Biochemist: The target is a putative quinol monooxygenase from Pseudomonas, and the binder is a nanobody, numbered sequentially along its chain.

Target: MAIECVNTIEIQLPACRSDVFAEYAQAHVLRLQRSPGCLDYVLARSSQVEHRWWLNGYWQSKALMESSFDGEAMAELLDDLIQNGATLSFGSFAPMAKAHGR

Starting nanobody: QVQLQESGGGLVQAGGSLRLSCAASGSISNAIILGWYRQAPGKEREFVAAILRPGKLIYADSVKGRFTISRDNAKNTVYLQMNSLKPEDTAVYYCAVYDLSSDNLTYWGQGTQVTVSS

Here is the predicted structure of the unmutated complex.
Amino acid sequence: MAIECVNTIEIQLPACRSDVFAEYAQAHVLRLQRSPGCLDYVLARSSQVEHRWWLNGYWQSKALMESSFDGEAMAELLDDLIQNGATLSFGSFAPMAKAHGR
Amino acid sequence: QVQLQESGGGLVQAGGSLRLSCAASGSISNAIILGWYRQAPGKEREFVAAILRPGKLIYADSVKGRFTISRDNAKNTVYLQMNSLKPEDTAVYYCAVYDLSSDNLTYWGQGTQVTVSS
Repeated sequence: MAIECVNTIEIQLPACRSDVFAEYAQAHVLRLQRSPGCLDYVLARSSQVEHRWWLNGYWQSKALMESSFDGEAMAELLDDLIQNGATLSFGSFAPMAKAHGR
Repeated sequence: QVQLQESGGGLVQAGGSLRLSCAASGSISNAIILGWYRQAPGKEREFVAAILRPGKLIYADSVKGRFTISRDNAKNTVYLQMNSLKPEDTAVYYCAVYDLSSDNLTYWGQGTQVTVSS
């Protein structure tokens, strides 16, 4: 069960929308986690920048990660984020092998 | 890399129409989001309309029913048809492309001015 691809969604929300985001975001995270090839999807709050959140997906393959952006789960998330005034950016990464062994 | 150029802005009387175009220098077929945003003087840039990858169209409440976003993949062009224009629609309009295949890059155009007089 190796992670072959990581994607990130950086989310900056207006102050008035950020506090409620964590509540409704869990339903989105659960739906994203059901995507084919998804090993996990994690919502994280920035400790340094107010109202900034990260969604990080971990995938069996890059192709399955890319296909997830054609799905309803992603479309619903992005629609909600955009309608709530989010500023978004998207990243895709190949994970590095652990340099220290193991 | 995608370079974006907006066109079609101008001065129009309230109630009028304009059609904005955004020409991309490369393929936009893999875009996660194809969007139009606007910024009025002294305000933050705000969402206007977008096409999400599976083809879902979304609009800001302030423009719903008046504006229509569309695309022509053969021309690598995104359009914004703006009808029933109001003075509060006055802004610089920007095209944006959010591309998954890029290293965390969003591509923005230079903007086109839309001015709606009463």

What does the site look like?

Structural biologist: It combines a helical surface, including target F69, L78 and I82, with strands, chiefly target L88 to F93. The nanobody's CDR2 lies against the helical part, while CDR1 and CDR3 reach both. Every structure and binding outcome here is a computed prediction, with nothing measured.

Biochemist: What do D99→L and S101→T, together in CDR3, do to binding?

Structural biologist: They strengthen predicted binding, so this variant becomes the reference, the design that subsequent replacements build on and are compared with. Neither old residue holds a steady contact. Now L99 grazes target F90, T101 brushes target F90 to S92, and binder T106 gains a hydrogen bond to the target's L88 backbone. The loop may sit better along the strand, though neither replacement can be credited alone.

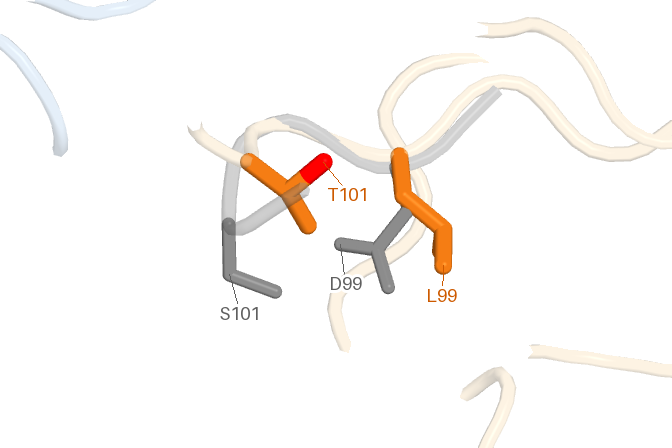
D99→L and S101→T, with old side chains gray and new ones orange; target residues, otherwise blue, are too distant to be drawn. The close-ups each come from a single predicted structure, whose polar contacts are dashed; the discussion ignores those that don't recur across predictions.

Biochemist: Would L34→A in CDR1 be a step backward?

Structural biologist: Yes, modelled binding worsens. Neither residue steadily touches the target, so contacts don't explain it. Leucine may support the nanobody's own fold.

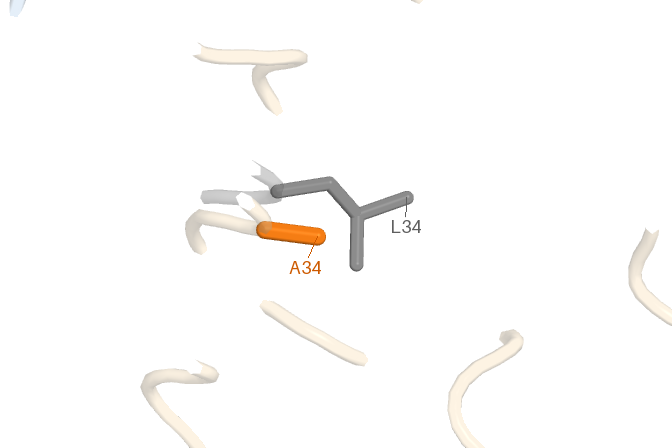
L34→A, with no target residue near enough to draw.

Biochemist: I only have budget for variants that improve binding. Does I33→V with L52→F qualify?

Structural biologist: It doesn't; predicted binding drops sharply. In CDR1, I33 rests against target L78, I82 and F90, whereas the shorter valine keeps only I82. In CDR2, phenylalanine retains leucine's contacts with target A75 and L78 and adds D79 and I82. Lost hydrophobic packing, crowding by the ring, or both could be responsible.

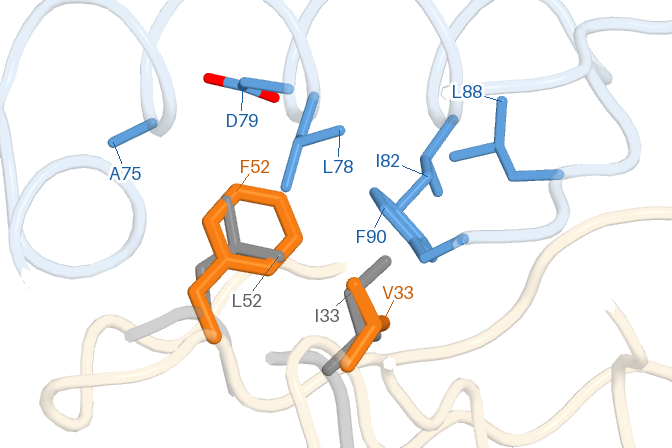
I33→V and L52→F with target A75, L78, D79, I82, L88 and F90.

Biochemist: What happens with I33→G and L100→S?

Structural biologist: Predicted binding weakens greatly. The nanobody has no reliable placement, so I can't describe new contacts. Glycine removes the side chain that bridges target L78, I82 and F90, and serine replaces a CDR3 leucine lying against target M65, F69 and S92. Together they probably strip away too much hydrophobic surface.

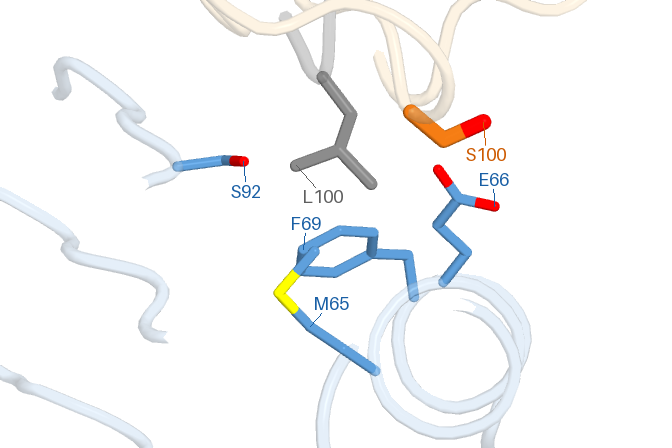
L100→S with target M65, E66, F69 and S92.

Biochemist: Would L105→I set the binder back?

Structural biologist: No, it's a predicted step forward and becomes the reference. This CDR3 leucine has no consistent contact, while isoleucine lightly touches target S89 and F90. Such faint contact explains little, but isoleucine branches near the backbone and may favor an extended shape beside the strand.

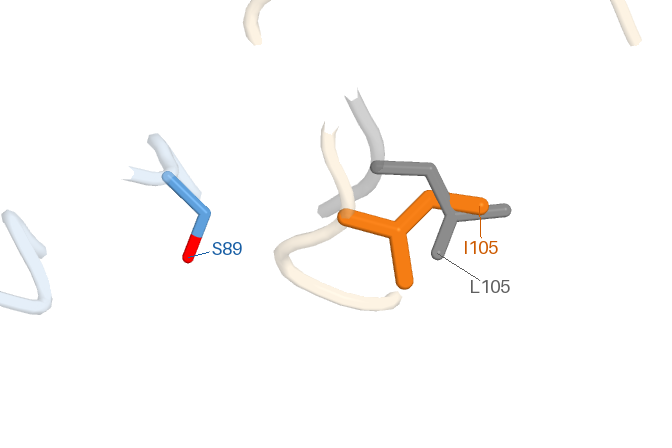
L105→I beside target S89.

Biochemist: Does S102→D earn a place in my budget?

Structural biologist: It doesn't; computed binding is flat, so serine stays. Both residues only skim target S92 and F93, suggesting that this CDR3 position is peripheral enough to tolerate a charge.

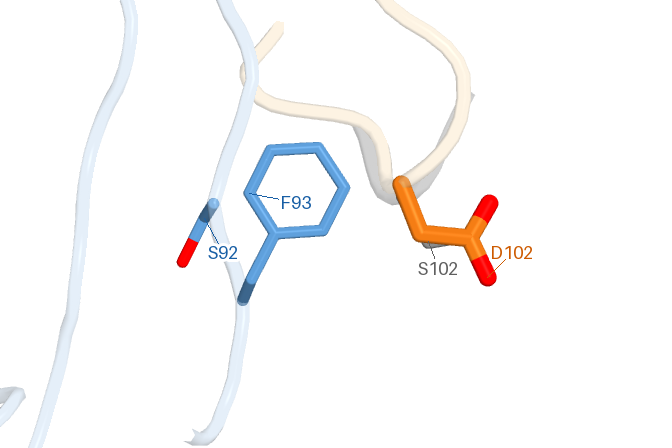
S102→D beside target S92 and F93.

Biochemist: What does pairing R53→E with Y98→F do?

Structural biologist: It severely weakens predicted binding, leaving no trustworthy arrangement of the complex. In the reference, R53 of CDR2 leans on target F69 and forms a salt bridge with target D70, while Y98 of CDR3 covers target L88 and F90. Glutamate could repel that aspartate, whereas phenylalanine only removes a hydroxyl, but this pair cannot separate their effects.

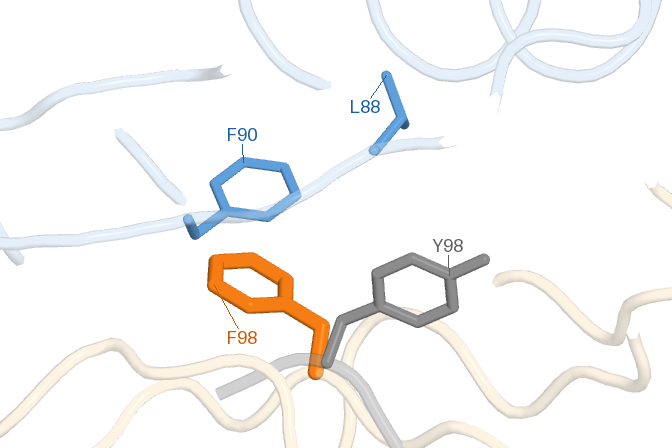
Y98→F with target L88 and F90.

Biochemist: Would I32→Y in CDR1 be a step backward?

Structural biologist: Yes, a large one for modelled binding. Isoleucine sits against target F69 and F90. Tyrosine keeps F69 and hydrogen bonds to its backbone, but trades F90 for target L78. The nanobody shifts, and despite new contacts elsewhere, binder I33 loses target L78 and I82, and binder L52 loses target L78. The ring seems too bulky for the original fit.

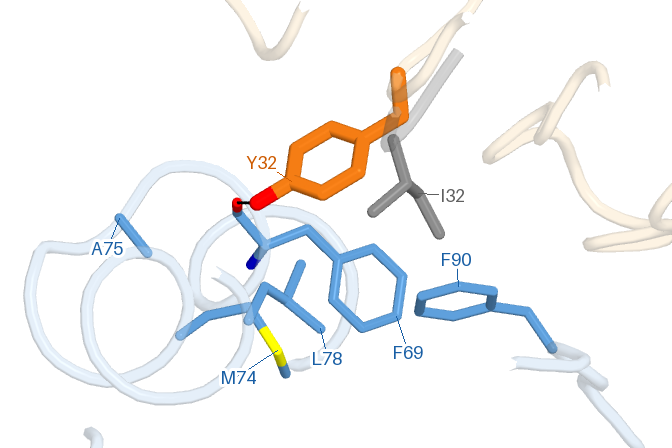
I32→Y among target F69, M74, A75, L78 and F90.

Biochemist: Does I32→L qualify as an improvement?

Structural biologist: It doesn't; predicted binding goes down. Leucine meets the same target residues, F69 and F90, so the contacts offer no explanation. Taken with tyrosine, it suggests that isoleucine's particular shape matters here.

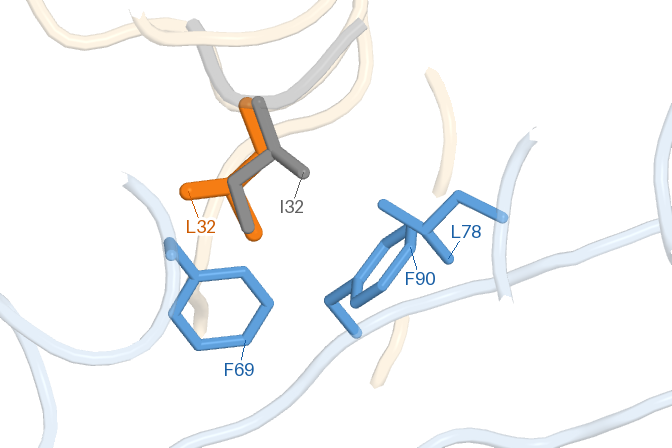
I32→L with target F69, L78 and F90.

Biochemist: How do I58→L and S102→V affect binding?

Structural biologist: They weaken it in the prediction. I58 in CDR2 touches target D79 and I82, but leucine keeps only D79. Valine also gives up serine's faint contact with target S92 and F93. Losing hydrophobic contact with target I82 is a plausible cause, though neither replacement is isolated.

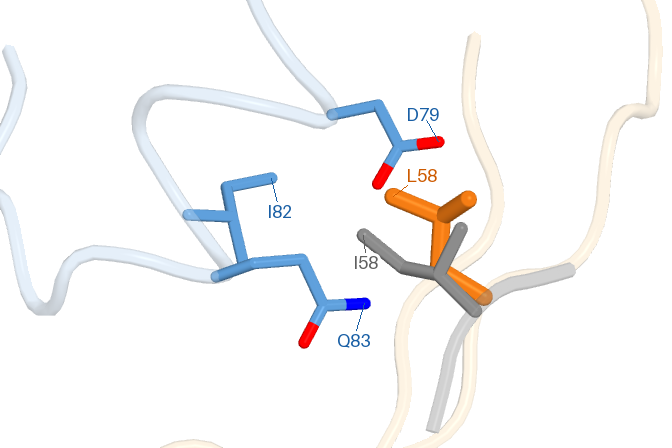
I58→L with target D79, I82 and Q83.

Biochemist: Would P54→N in CDR2 lose ground?

Structural biologist: No, the prediction is more like standing still, and proline stays. Proline grazes target F69 and D70, while asparagine settles more firmly against D70. Meanwhile, binder T101 loses a backbone hydrogen bond with target F90, so gain and loss may cancel.

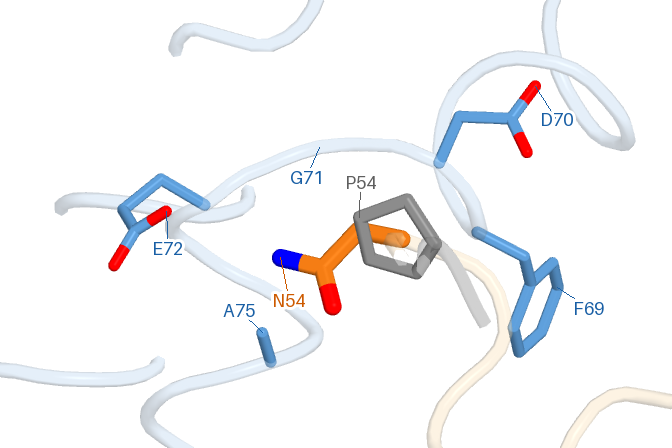
P54→N near target F69, D70, G71, E72 and A75.

Biochemist: Is T106→I in CDR3 worth my budget?

Structural biologist: It isn't; expected binding falls. Threonine hydrogen bonds to the backbone of target L88. Isoleucine lies against target L88 and S89 but has no hydroxyl, and that packing apparently fails to repay the lost bond.

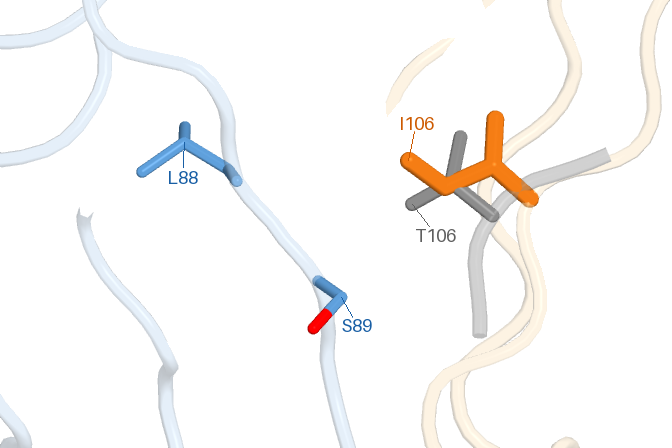
T106→I beside target L88 and S89.

Biochemist: What does N104→L do to binding?

Structural biologist: It strengthens predicted binding and joins the reference. This CDR3 asparagine hydrogen bonds to target T8, S89 and the G91 backbone. Leucine gives up those side-chain bonds but keeps the backbone bond to target S89 and the packing against F90 and G91. It also gains packing against target T8, W54, S89 and F93. Covering that partly aromatic patch seems worth more than the polar bonds.

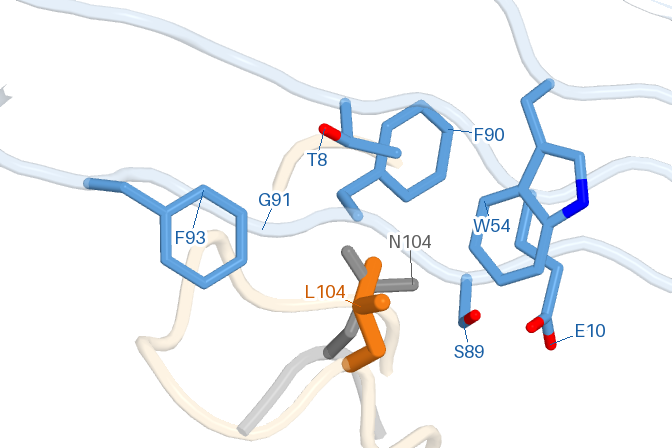
N104→L among target T8, E10, W54, S89, F90, G91 and F93.

Biochemist: Would Y98→I be a setback?

Structural biologist: Yes, computed binding worsens greatly. Tyrosine spans target L88 and F90, while isoleucine reaches only F90. The nanobody shifts, gaining contacts that include a salt bridge from its D103 to target K62. However, binder I33, P54 and L100 lose target I82, D70 and M65, respectively. The ring may help position the whole interface.

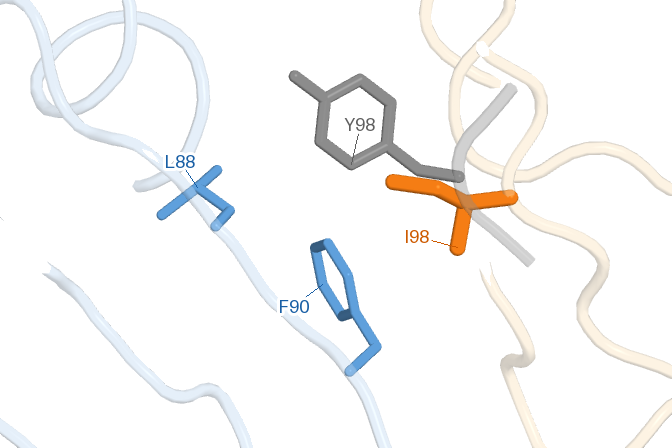
Y98→I with target L88 and F90.

Biochemist: Does Y98→S make the cut?

Structural biologist: It doesn't; predicted binding declines, though less than with isoleucine. Serine likewise keeps target F90 and loses L88. Other contacts rearrange: binder I33 trades target L78 for L88, and a backbone bond with target F90 passes from binder T101 to L104. Hydrophobicity alone apparently cannot substitute for the ring's reach.

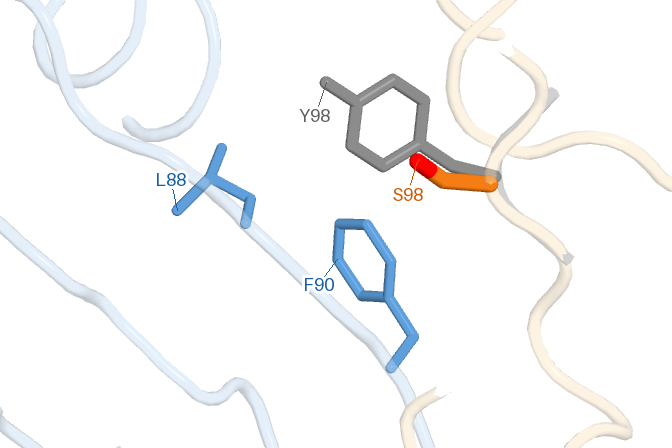
Y98→S with target L88 and F90.

Biochemist: What do P54→D and L100→S do together?

Structural biologist: They weaken modelled binding sharply, and the nanobody docks differently. In the current reference, proline rests on target D70, while aspartate has no steady partner. Serine hydrogen bonds to target D70 in place of leucine's packing across target M65, F69 and F90 to S92. Charge repulsion and lost hydrophobic contact could each contribute.

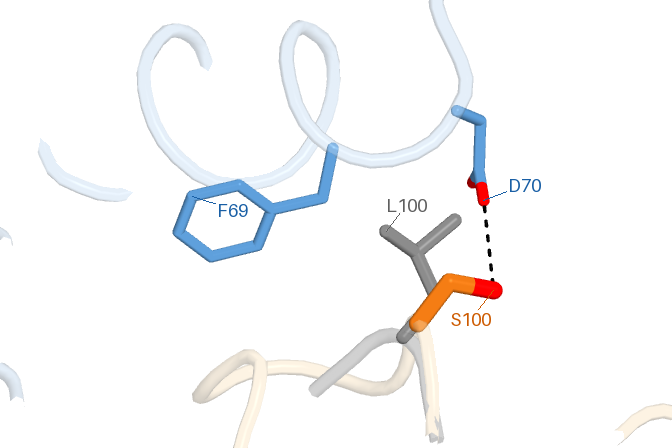
L100→S near target F69 and D70, with the old binder laid onto the new pose.

Biochemist: Would P54→K be a step backward?

Structural biologist: Yes, predicted binding is far worse. Despite its positive charge, lysine loses proline's contact with target D70 and finds no stable alternative. The nanobody moves, separating its L52 from target A75 and its L100 from target F90, and breaking its Y59 backbone bond to target Q83. Since asparagine is tolerated, a compact, neutral residue may fit best.

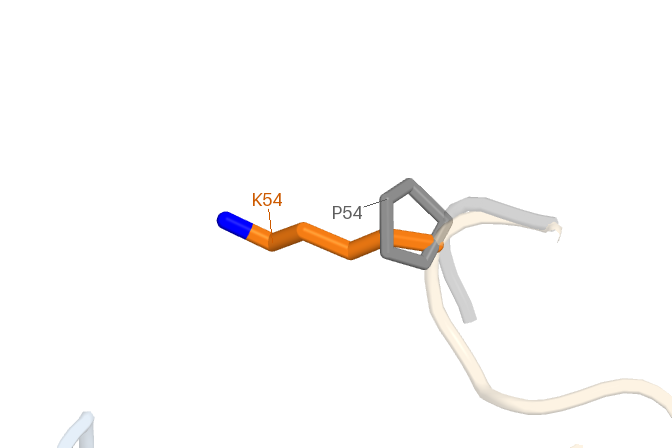
P54→K, with the old binder laid onto the new pose and no target residue near enough to draw.

Biochemist: Can I justify spending on L100→I?

Structural biologist: No; computed binding is level, so leucine stays. Isoleucine covers the same target residues, M65, F69 and F90 to S92, although binder L104 loses target F93. Either hydrophobic shape seems to serve.

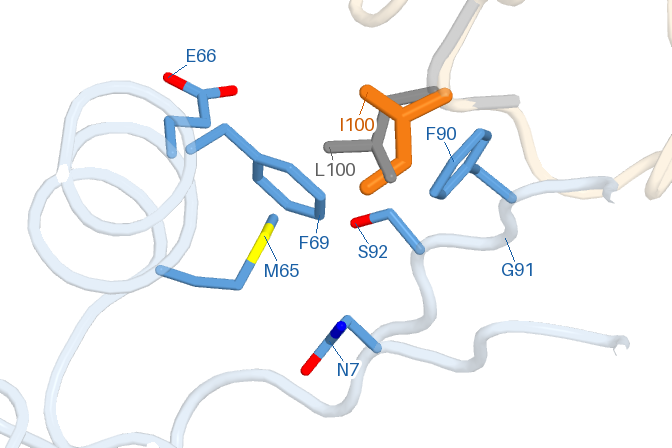
L100→I among target N7, M65, E66, F69 and F90 to S92.

Biochemist: What does Y98→F do alone?

Structural biologist: Nothing notable; predicted binding holds steady, and tyrosine stays. Phenylalanine still covers target L88 and F90, so the hydroxyl looks dispensable. That points to R53→E as the likely problem in the earlier pair, albeit in a slightly different reference. Here binder R53 trades its salt bridge with target D70 for simple packing, so avoiding repulsion may matter more than keeping the bridge.

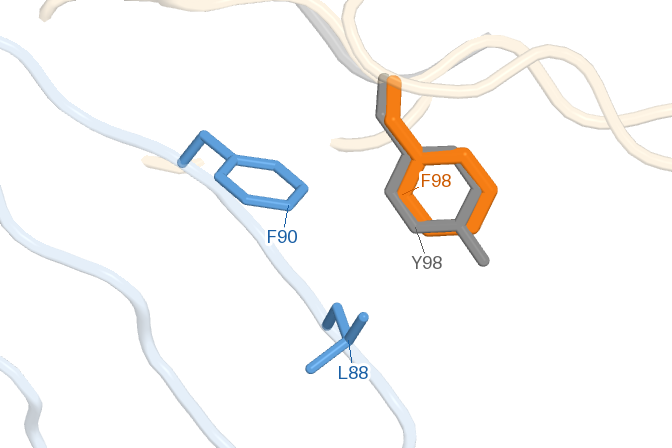
Y98→F with target L88 and F90.

Biochemist: Which design is best overall?

Structural biologist: The one carrying D99→L, S101→T, N104→L and L105→I, all in CDR3. Its predicted binding is far better than the starting nanobody's, and its interface is modelled with confidence.

Final nanobody: QVQLQESGGGLVQAGGSLRLSCAASGSISNAIILGWYRQAPGKEREFVAAILRPGKLIYADSVKGRFTISRDNAKNTVYLQMNSLKPEDTAVYYCAVYLLTSDLITYWGQGTQVTVSS

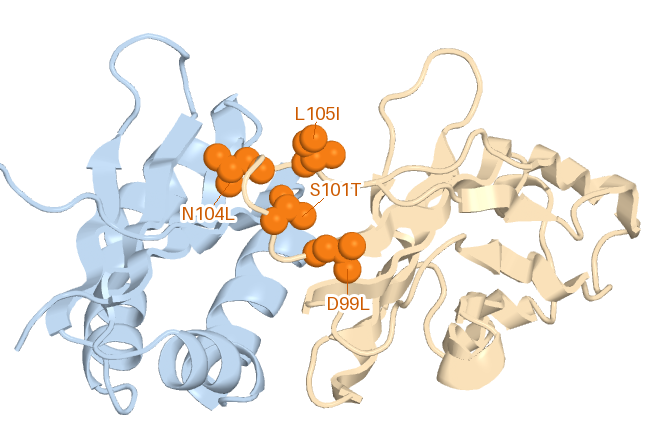
The final complex, with the target pale blue, the binder pale orange and side chains that differ from the start as orange spheres.

Biochemist: So what does this target want from a binder?

Structural biologist: The predictions favor well-fitted hydrophobic side chains around target F69, L78, I82 and F90. On the binder, that means isoleucine at 32, an aromatic ring at 98, leucine or isoleucine at 100, and leucine at 104 reaching target W54 and F93. Keeping binder I33, L52 and I58 also looks favorable, though that evidence comes from paired replacements.

They also favor hydrogen bonds along the target strand, from the backbones of binder T101 and L104 and the hydroxyl of T106, with binder R53 and K56 facing target D70 and D79. They argue against tyrosine or leucine at binder position 32, alanine at 34, lysine at 54, losing the ring at 98 or the hydroxyl at 106, and probably placing negative charge near target D70.